Student: Part of this target's surface is greasy and aromatic, yet it borders on charged side chains and an exposed strand whose backbone still wants hydrogen-bond partners. How does a binder satisfy all three at once? The target is a disease resistance R13L4/SHOC-2-like LRR domain-containing protein from Triticinae, perhaps one domain of it, and the binder is a nanobody.

Target sequence: EIEEDEEEFLSSICELGKAGLESLHIFVKEAADEYFERSWFPDPQCGLRELIIAGDSLSKVPTWVASLVNLEKLCISMDVINESDVEILRSLPSLRHLHIHVYEDDVESRAAMEKAMKEHPNRPTLVWYED
Starting nanobody sequence: QVQLVESGGGLVQAGGSLRLSCAASGSTFGDNYVGWYRQAPGKQRELVAAIVGDVIEIYADSVKGRFTISRDNAKNTVYLQMNSLKPGDTAVYYCNLIEEIGGERSSYWGQGTQVTVSS

Tutor: Number each chain sequentially from its first residue. On the target, L24, I26 and F41 form a greasy patch, with Y35, F36 and W40 as aromatic neighbours, K29 and R38 as positive charges, and the strand from S23 to V28 offering its backbone. In the starting model, the nanobody's CDR2 pairs with that strand, while CDR1 and CDR3 reach Y35, S39 and W40. Binding labels here come from scoring the interfaces of predicted structures, so poses and outcomes alike are computed, not measured, and whether any design really binds is unknown.

Student: The first variant makes three replacements: Y to F at position 59, R to P at 105 and S to H at 107. In CDR2, Y59 pairs backbone to backbone with the target's H25. In CDR3, R105's side chain hydrogen-bonds to the backbone of S39, and S107 only just reaches L10. How does this variant fare against the starting design?

Tutor: It is predicted to fare better, so it becomes the parent. F59 keeps the backbone pairing, which doesn't need the tyrosine's hydroxyl. P105 gives up the hydrogen bond and merely grazes S39, H107 comes near F9, and the unchanged framework residue Q44 now packs against A19. These contacts don't really explain the gain, and the three replacements can't be separated.

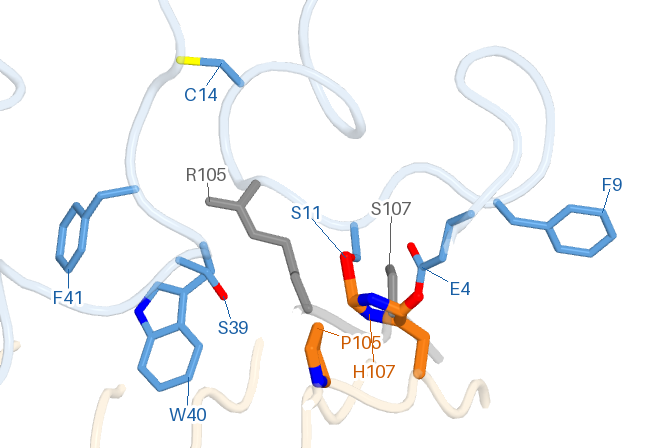
R105P and S107H in CDR3, with old side chains gray, new ones orange and the target's residues, including S39 and F9, blue. In every panel, a dashed line is a polar contact in that particular model; the text goes by what most predictions agree on, which may be fewer bonds.

Student: Next come Y to I at position 33, G to I at 53 and I to T at 58. Y33, in CDR1, packs on the target's W40. G53 lies near Y35, and I58 sits against L24, I26 and F41, both from CDR2. Can this set be regarded as beneficial for engaging the target?

Tutor: No, it is predicted to be strongly detrimental, and the parent stays. The model no longer settles on a reliable placement, so there are no new contacts to read. One plausible factor is T58, which is smaller and more polar than the isoleucine that filled a greasy patch, but the variant doesn't isolate it.

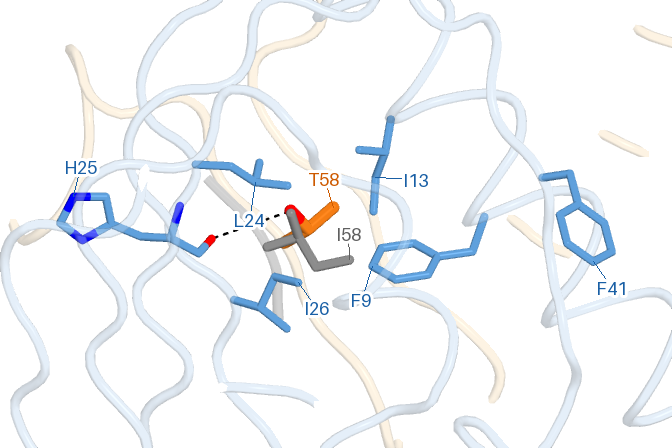
I58T beside the target's L24, I26 and F41.

Student: Now I to V at position 56 and N to K at 96. I56, in CDR2, packs on the target's A32, Y35 and F36, while N96, in CDR3, has no lasting contact. Is this variant affinity-enhancing, affinity-reducing or neutral?

Tutor: Affinity-reducing, by prediction, so the parent is unchanged. V56 holds on to Y35 but loses A32 and F36, probably because its side chain is shorter. K96 touches the target no more than N96 did, which makes position 56 the likelier source of the loss.

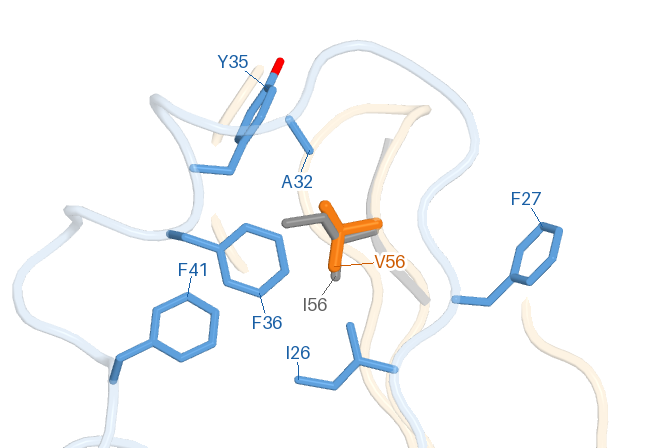
I56V facing the target's A32, Y35 and F36.

Student: The next variant has V to D at position 55 and I to T at 98. V55, in CDR2, pairs with the backbone of the target's K29 and packs on E30, A32 and Y35. I98, in CDR3, packs on W40. Does this weaken or strengthen predicted binding?

Tutor: It strengthens it, and this variant becomes the parent. D55 keeps the backbone pairing and Y35, though its negative charge now lies close to E30, and T98 stays on W40. Elsewhere, Y33 reaches I13, Y37 reaches G17, and R45's side chain hydrogen-bonds to the backbone of L16. Those added contacts may explain the gain better than the aspartate, whose charge looks unfavourable there.

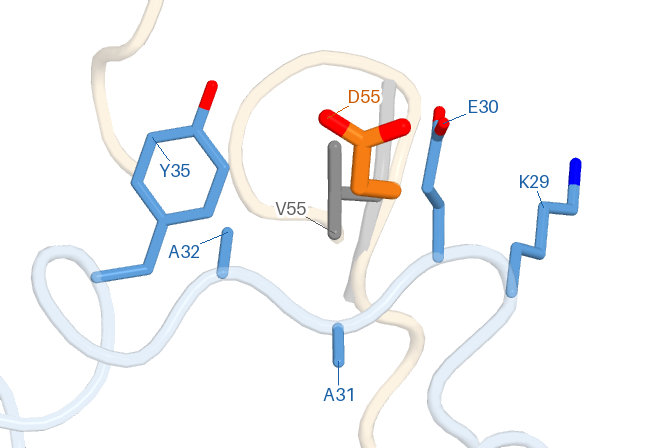
V55D near the target's K29, E30 and Y35.

Student: What about D to E at position 31, I to Y at 56 and F to W at 59? D31, in CDR1, hydrogen-bonds to and packs on the target's Y35. I56 now packs on Y35, F36 and F41, and F59 pairs with the backbone of H25. Could this weaken the interaction?

Tutor: Yes, the prediction is a large weakening, and the parent stays. E31 barely reaches Y35 and loses the hydrogen bond. Y56 swaps F41 for V28, and its side chain hydrogen-bonds to the backbone of A32. W59 keeps its pairing and also packs on H25. The lost bond at Y35 may contribute, but the local contacts don't account for so large a drop.

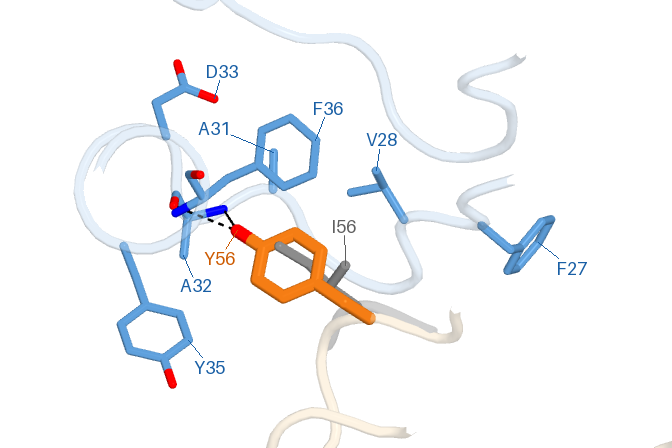
I56Y among the target's V28, A32, Y35 and F36.

Student: Then D to V at position 55, F to Y at 59 and E to S at 100. D55 pairs with the target's K29 and packs on Y35, with E30's like charge nearby. F59 pairs with H25. E100, in CDR3, forms a salt bridge with R38, hydrogen-bonds to S39 and packs on W40. What verdict would you give?

Tutor: Unfavourable: predicted binding goes down, and the parent is kept. V55 and Y59 both keep their backbone pairings, and V55 removes the charge clash. S100 retains only W40, and R45 loses its backbone pairing with A19. Serine has no charge to answer R38, a likely part of the cost.

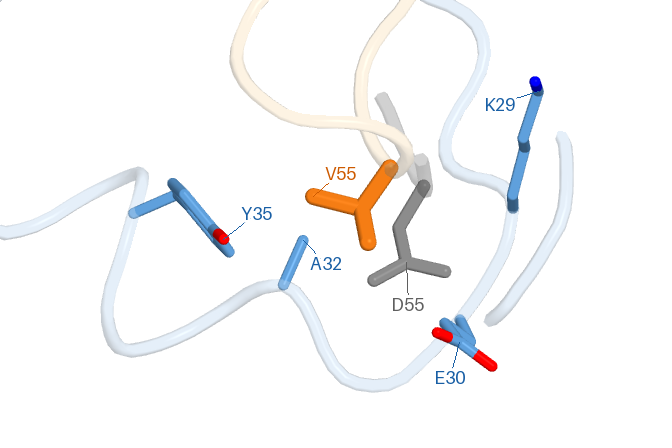
D55V near the target's K29, E30 and Y35.

Student: Consider N to Q at position 32, I to M at 56 and T to R at 98. N32, in CDR1, is only near the target's W40, I56 packs on Y35, F36 and F41, and T98 packs on W40. How does this variant compare with the parent?

Tutor: It is predicted to fare worse, so nothing carries forward. Q32 stays at the margin, near R38 and W40. M56 keeps its contacts and adds I26, and R98 remains on W40. The losses lie elsewhere: D31's hydrogen bond to Y35, E57's packing on K29 and E100's packing on R38. The contacts don't show which replacement causes them.

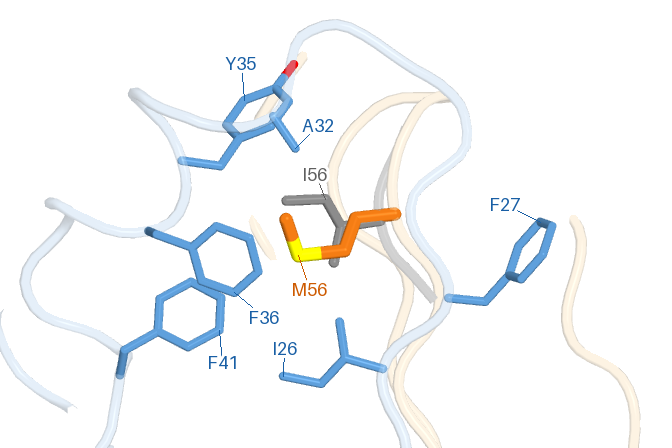
I56M against the target's I26, Y35, F36 and F41.

Student: Now Y to W at position 33, D to M at 54 and E to A at 100. Y33 packs on the target's I13 and W40, D54, in CDR2, lies near K29, and E100 has its salt bridge with R38 and hydrogen bonds to S39. Is this beneficial?

Tutor: No, it is predicted to be severely detrimental, and the parent stands. The model again finds no trustworthy placement. Alanine can't form the salt bridge or side-chain hydrogen bonds that glutamate offers, which may contribute, though the other two replacements could matter as well.

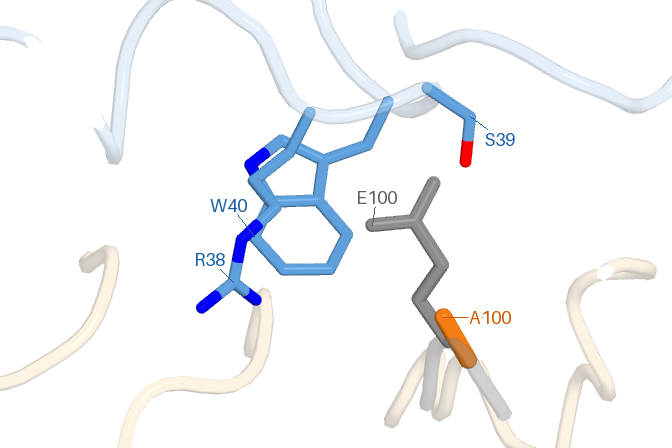
E100A laid onto the earlier design's pose, near the target's R38, S39 and W40.

Student: This one has D to V at position 55, T to V at 98 and H to V at 107. D55 pairs with the target's K29 close to E30, T98 packs on W40, and H107 packs on L10 and L16 while its side chain hydrogen-bonds to the backbone of L10. Enhancing, reducing or neutral?

Tutor: Affinity-enhancing, by prediction, and it becomes the parent. V55 keeps the pairing and packs on E30 and Y35 without a like charge. V98 stays on W40, and V107 packs on S11 and L16. Y33 also gains L16, while the framework's L47 reaches I13 and L21. Greasier side chains seem to suit this surface, though the three replacements share the credit.

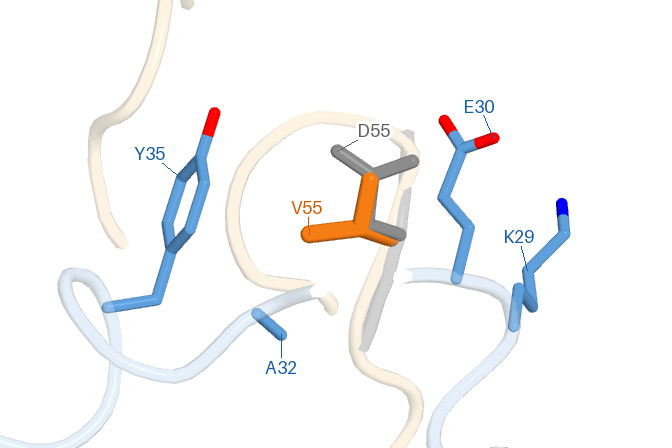
D55V beside the target's K29, E30 and Y35.

Student: Next, E to Q at position 57 and F to M at 59, both in CDR2. E57 pairs with the backbone of the target's F27 and forms a salt bridge with K29, and F59 pairs with H25. Does this weaken or strengthen binding?

Tutor: It is predicted to weaken it greatly, and the parent stays. Q57 keeps the pairing with F27 but loses K29, as expected of a neutral side chain. M59 loses its pairing and only skims H25. L47's contacts with I13 and L21 also vanish. Either replacement could be responsible.

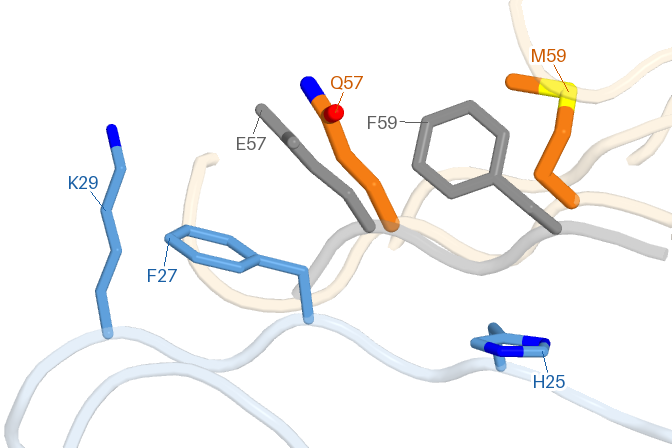
E57Q and F59M along the target's H25, F27 and K29.

Student: Could V to W at position 52, V to L at 55 and V to W at 98 weaken the interaction? V52, in CDR2, packs on the target's Y35 and W40, V55 pairs with K29 and packs on E30 and Y35, and V98 packs on W40.

Tutor: Yes, a large weakening is predicted, with no change of parent. The whole nanobody shifts on the target. W52 moves onto Y35, F36, R38 and F41, while L55 and W98 keep their partners. D31's hydrogen bond to Y35 is lost, as is Y33's packing on I13 and L16. The added tryptophan bulk may force the shift.

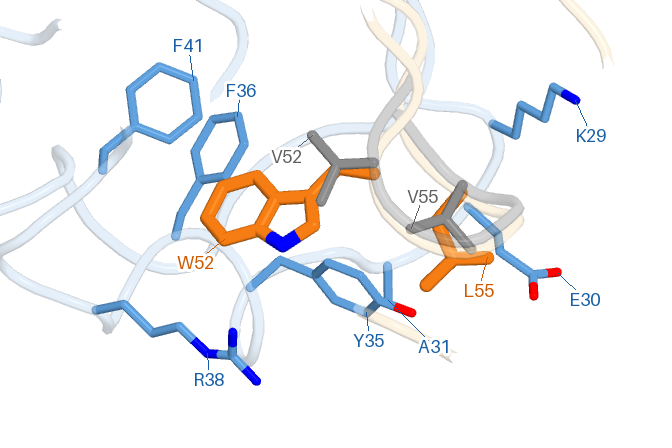
V52W and V55L near the target's Y35, F36, R38 and F41.

Student: What verdict for D to W at position 54 and F to L at 59? D54 lies near the target's K29, and F59 pairs with H25.

Tutor: Unfavourable, with predicted binding going down, so the parent is retained. W54 stays peripheral, near K29 and E30, and L59 keeps the backbone pairing. R45 even gains a salt bridge with E7. Losing a negative charge near K29 might hurt, but the contacts don't really explain this result.

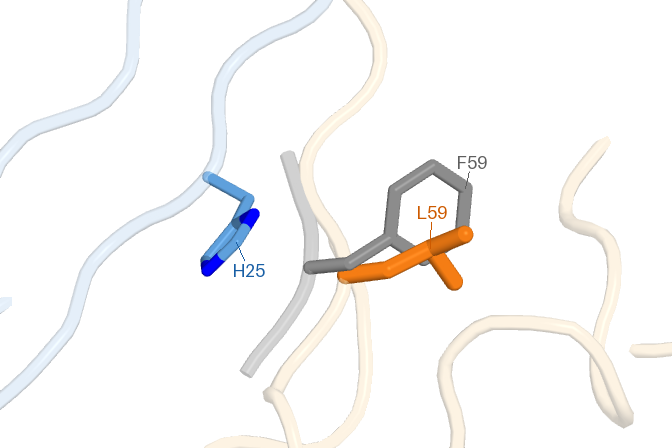
F59L next to the target's H25.

Student: Then V to L at position 52, F to H at 59 and P to E at 105. V52 packs on the target's Y35 and W40, F59 pairs with H25, and P105 packs on S11. How does it fare against the parent?

Tutor: Much worse, by prediction, and the parent remains. L52 trades Y35 for F41, H59 loses its backbone pairing, and E105 hydrogen-bonds to S39 instead of packing on S11. Y33, Y37 and Q44 each lose a contact too. The lost strand pairing is a plausible contributor, not a proven one.

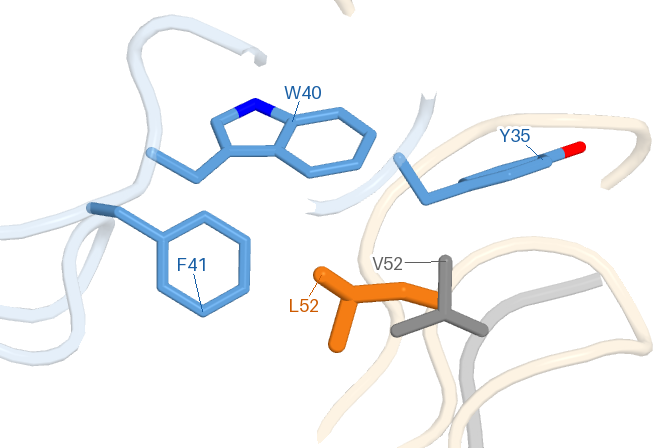
V52L near the target's Y35, W40 and F41.

Student: Can E to L at position 57, I to W at 58 and F to Q at 59 be beneficial? E57 pairs with the target's F27 and bridges to K29, I58 packs on I13, L24, I26 and F41, and F59 pairs with H25.

Tutor: No, the prediction is strongly detrimental, and the parent holds. No dependable placement emerges. Leucine can't provide E57's charge, and tryptophan may be too large for I58's place, but the variant can't rank those possibilities.

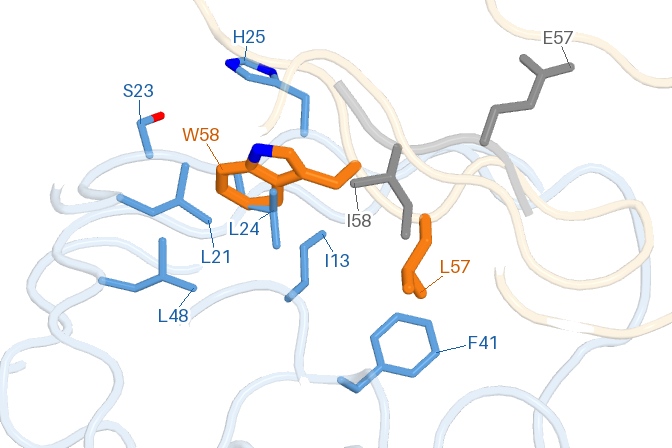
E57L and I58W laid onto the earlier design's pose, near the target's L24, H25 and F41.

Student: How would you classify N to Y at position 32 with V to F at 107? N32 is only near the target's W40, and V107 packs on S11 and L16.

Tutor: Affinity-reducing, by prediction, so the parent is unchanged. Y32 remains marginal. F107 keeps L16 but exchanges S11 for L10. L47 and I58 both lose I13, and E100 no longer packs on R38. The larger ring at 107 may disturb its surroundings, though Y32 changes at the same time.

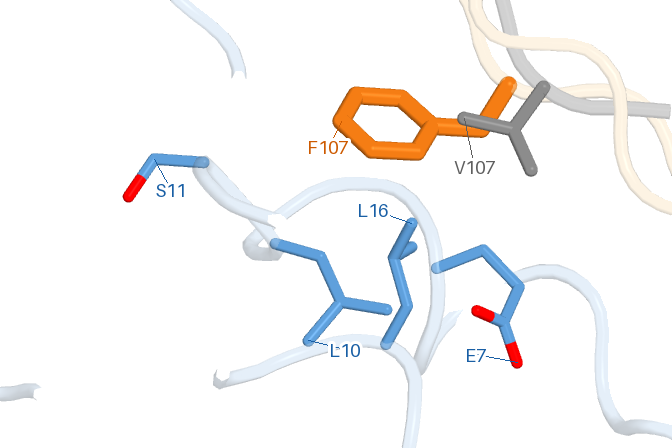
V107F beside the target's L10, S11 and L16.

Student: Now V to L at position 52, E to R at 57 and I to L at 58. V52 packs on the target's Y35 and W40, E57 pairs with F27 and bridges to K29, and I58 fills the patch around I13, L24, I26 and F41. Does this weaken or strengthen binding?

Tutor: It is predicted to weaken it greatly, leaving the parent in place. The model offers no reliable pose. R57 would put a positive charge where the parent meets K29 with a negative one, so repulsion is a reasonable suspicion.

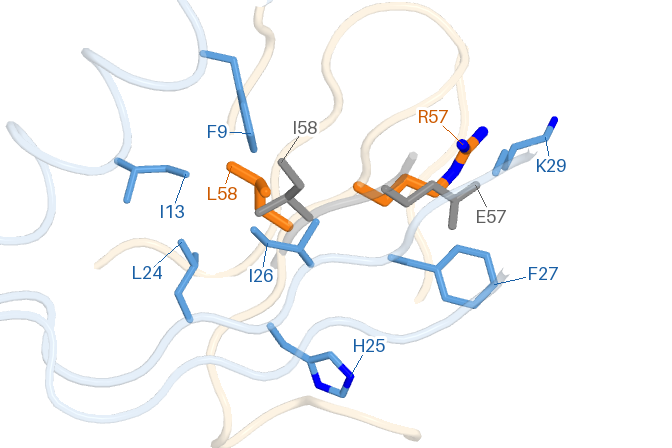
I58L and E57R near the target's L24, I26, F27 and K29.

Student: Could D to F at position 31, N to S at 32 and E to D at 100 weaken the interaction? D31 hydrogen-bonds to the target's Y35, N32 is near W40, and E100 bridges to R38 and hydrogen-bonds to S39.

Tutor: Yes, a large weakening is predicted, and the parent stays. F31 packs on E34, Y35 and R38 but can't replace the side-chain hydrogen bond. S32 stays marginal. D100 keeps E100's contacts and adds a backbone hydrogen bond to R38. Y37, Q44 and R45 lose framework contacts. Suspicion falls on position 31, without proof.

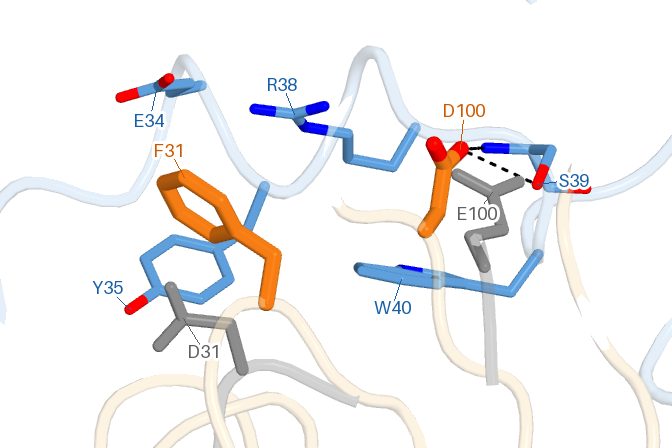
D31F and E100D around the target's Y35, R38 and S39.

Student: And F to Y at position 59, E to N at 100 and V to S at 107? F59 pairs with the target's H25, E100 bridges to R38 and hydrogen-bonds to S39, and V107 packs on S11 and L16. What is the verdict?

Tutor: Unfavourable: predicted binding drops sharply, and the parent is kept. Y59 keeps its pairing, but the nanobody shifts, and N100 and S107 have no steady contact. Y37 loses L16 and G17. Asparagine lacks the charge for R38, and serine offers little greasy surface, so both may contribute.

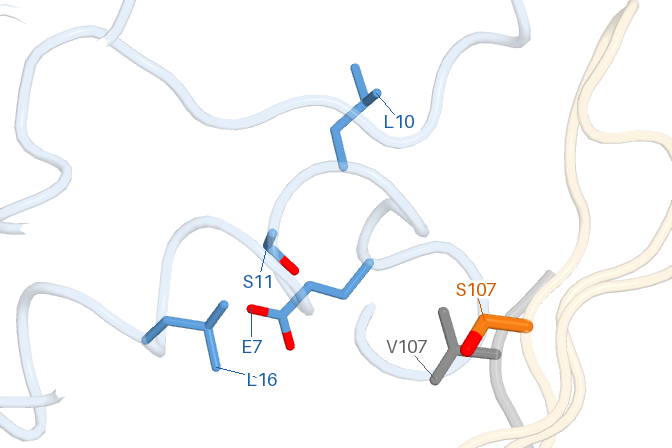
V107S near the target's L10, S11 and L16.

Student: So which design ends up best?

Tutor: The parent that has stood since V55, V98 and V107 came in together. It is predicted to be far better than the start, from which it differs by F59, V98, P105 and V107; position 55 is back to its original valine.

Final nanobody sequence: QVQLVESGGGLVQAGGSLRLSCAASGSTFGDNYVGWYRQAPGKQRELVAAIVGDVIEIFADSVKGRFTISRDNAKNTVYLQMNSLKPGDTAVYYCNLVEEIGGEPSVYWGQGTQVTVSS

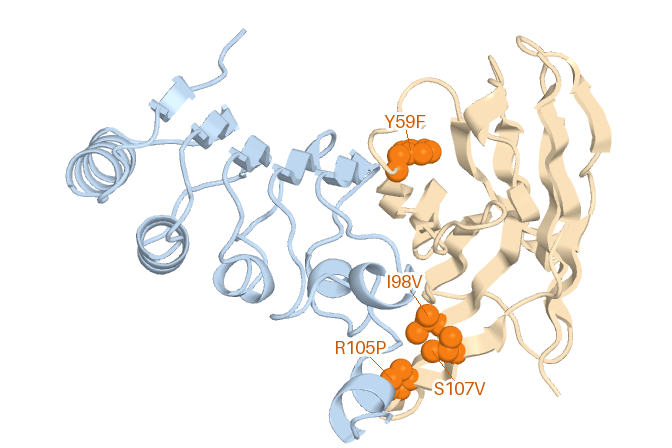
The whole final complex, target pale blue and nanobody pale orange, with side chains that differ from the start as orange spheres.

Student: What, then, does this target want from a binder?

Tutor: The predictions favor a CDR2 that pairs with the target's strand and presents alternating greasy and charged side chains. Position 58 wants isoleucine against L24, I26 and F41; threonine, tryptophan and leucine all appear in variants that lose their pose. Position 56 also favors isoleucine, with the valine variant the clearest evidence. Position 57 wants glutamate facing K29, and neutral, greasy or positive substitutes all come with large losses. Position 52 favors compact valine over leucine or tryptophan.

At 59, keeping the backbone pairing with H25 matters more visibly than the side chain: phenylalanine, tyrosine, tryptophan and leucine keep it, while methionine and histidine lose it. Position 55 tolerates valine or aspartate, though valine avoids E30's like charge.

In CDR1, aspartate at 31 suits Y35, and tyrosine at 33 suits W40 and its greasy neighbours. In CDR3, glutamate at 100 answers R38 and S39. Even aspartate there belongs to a losing variant, but it keeps the contacts, so the blame may lie elsewhere. Small side chains at 98 sit well on W40, and valine at 107 suits L16 better than serine or phenylalanine appears to.

Avoid removing the charges that meet K29 and R38, putting polar groups into the greasy patch, or adding bulk where valine already fits. Most of these replacements were made in company, so treat each lesson as a well-supported guess, not an isolated effect.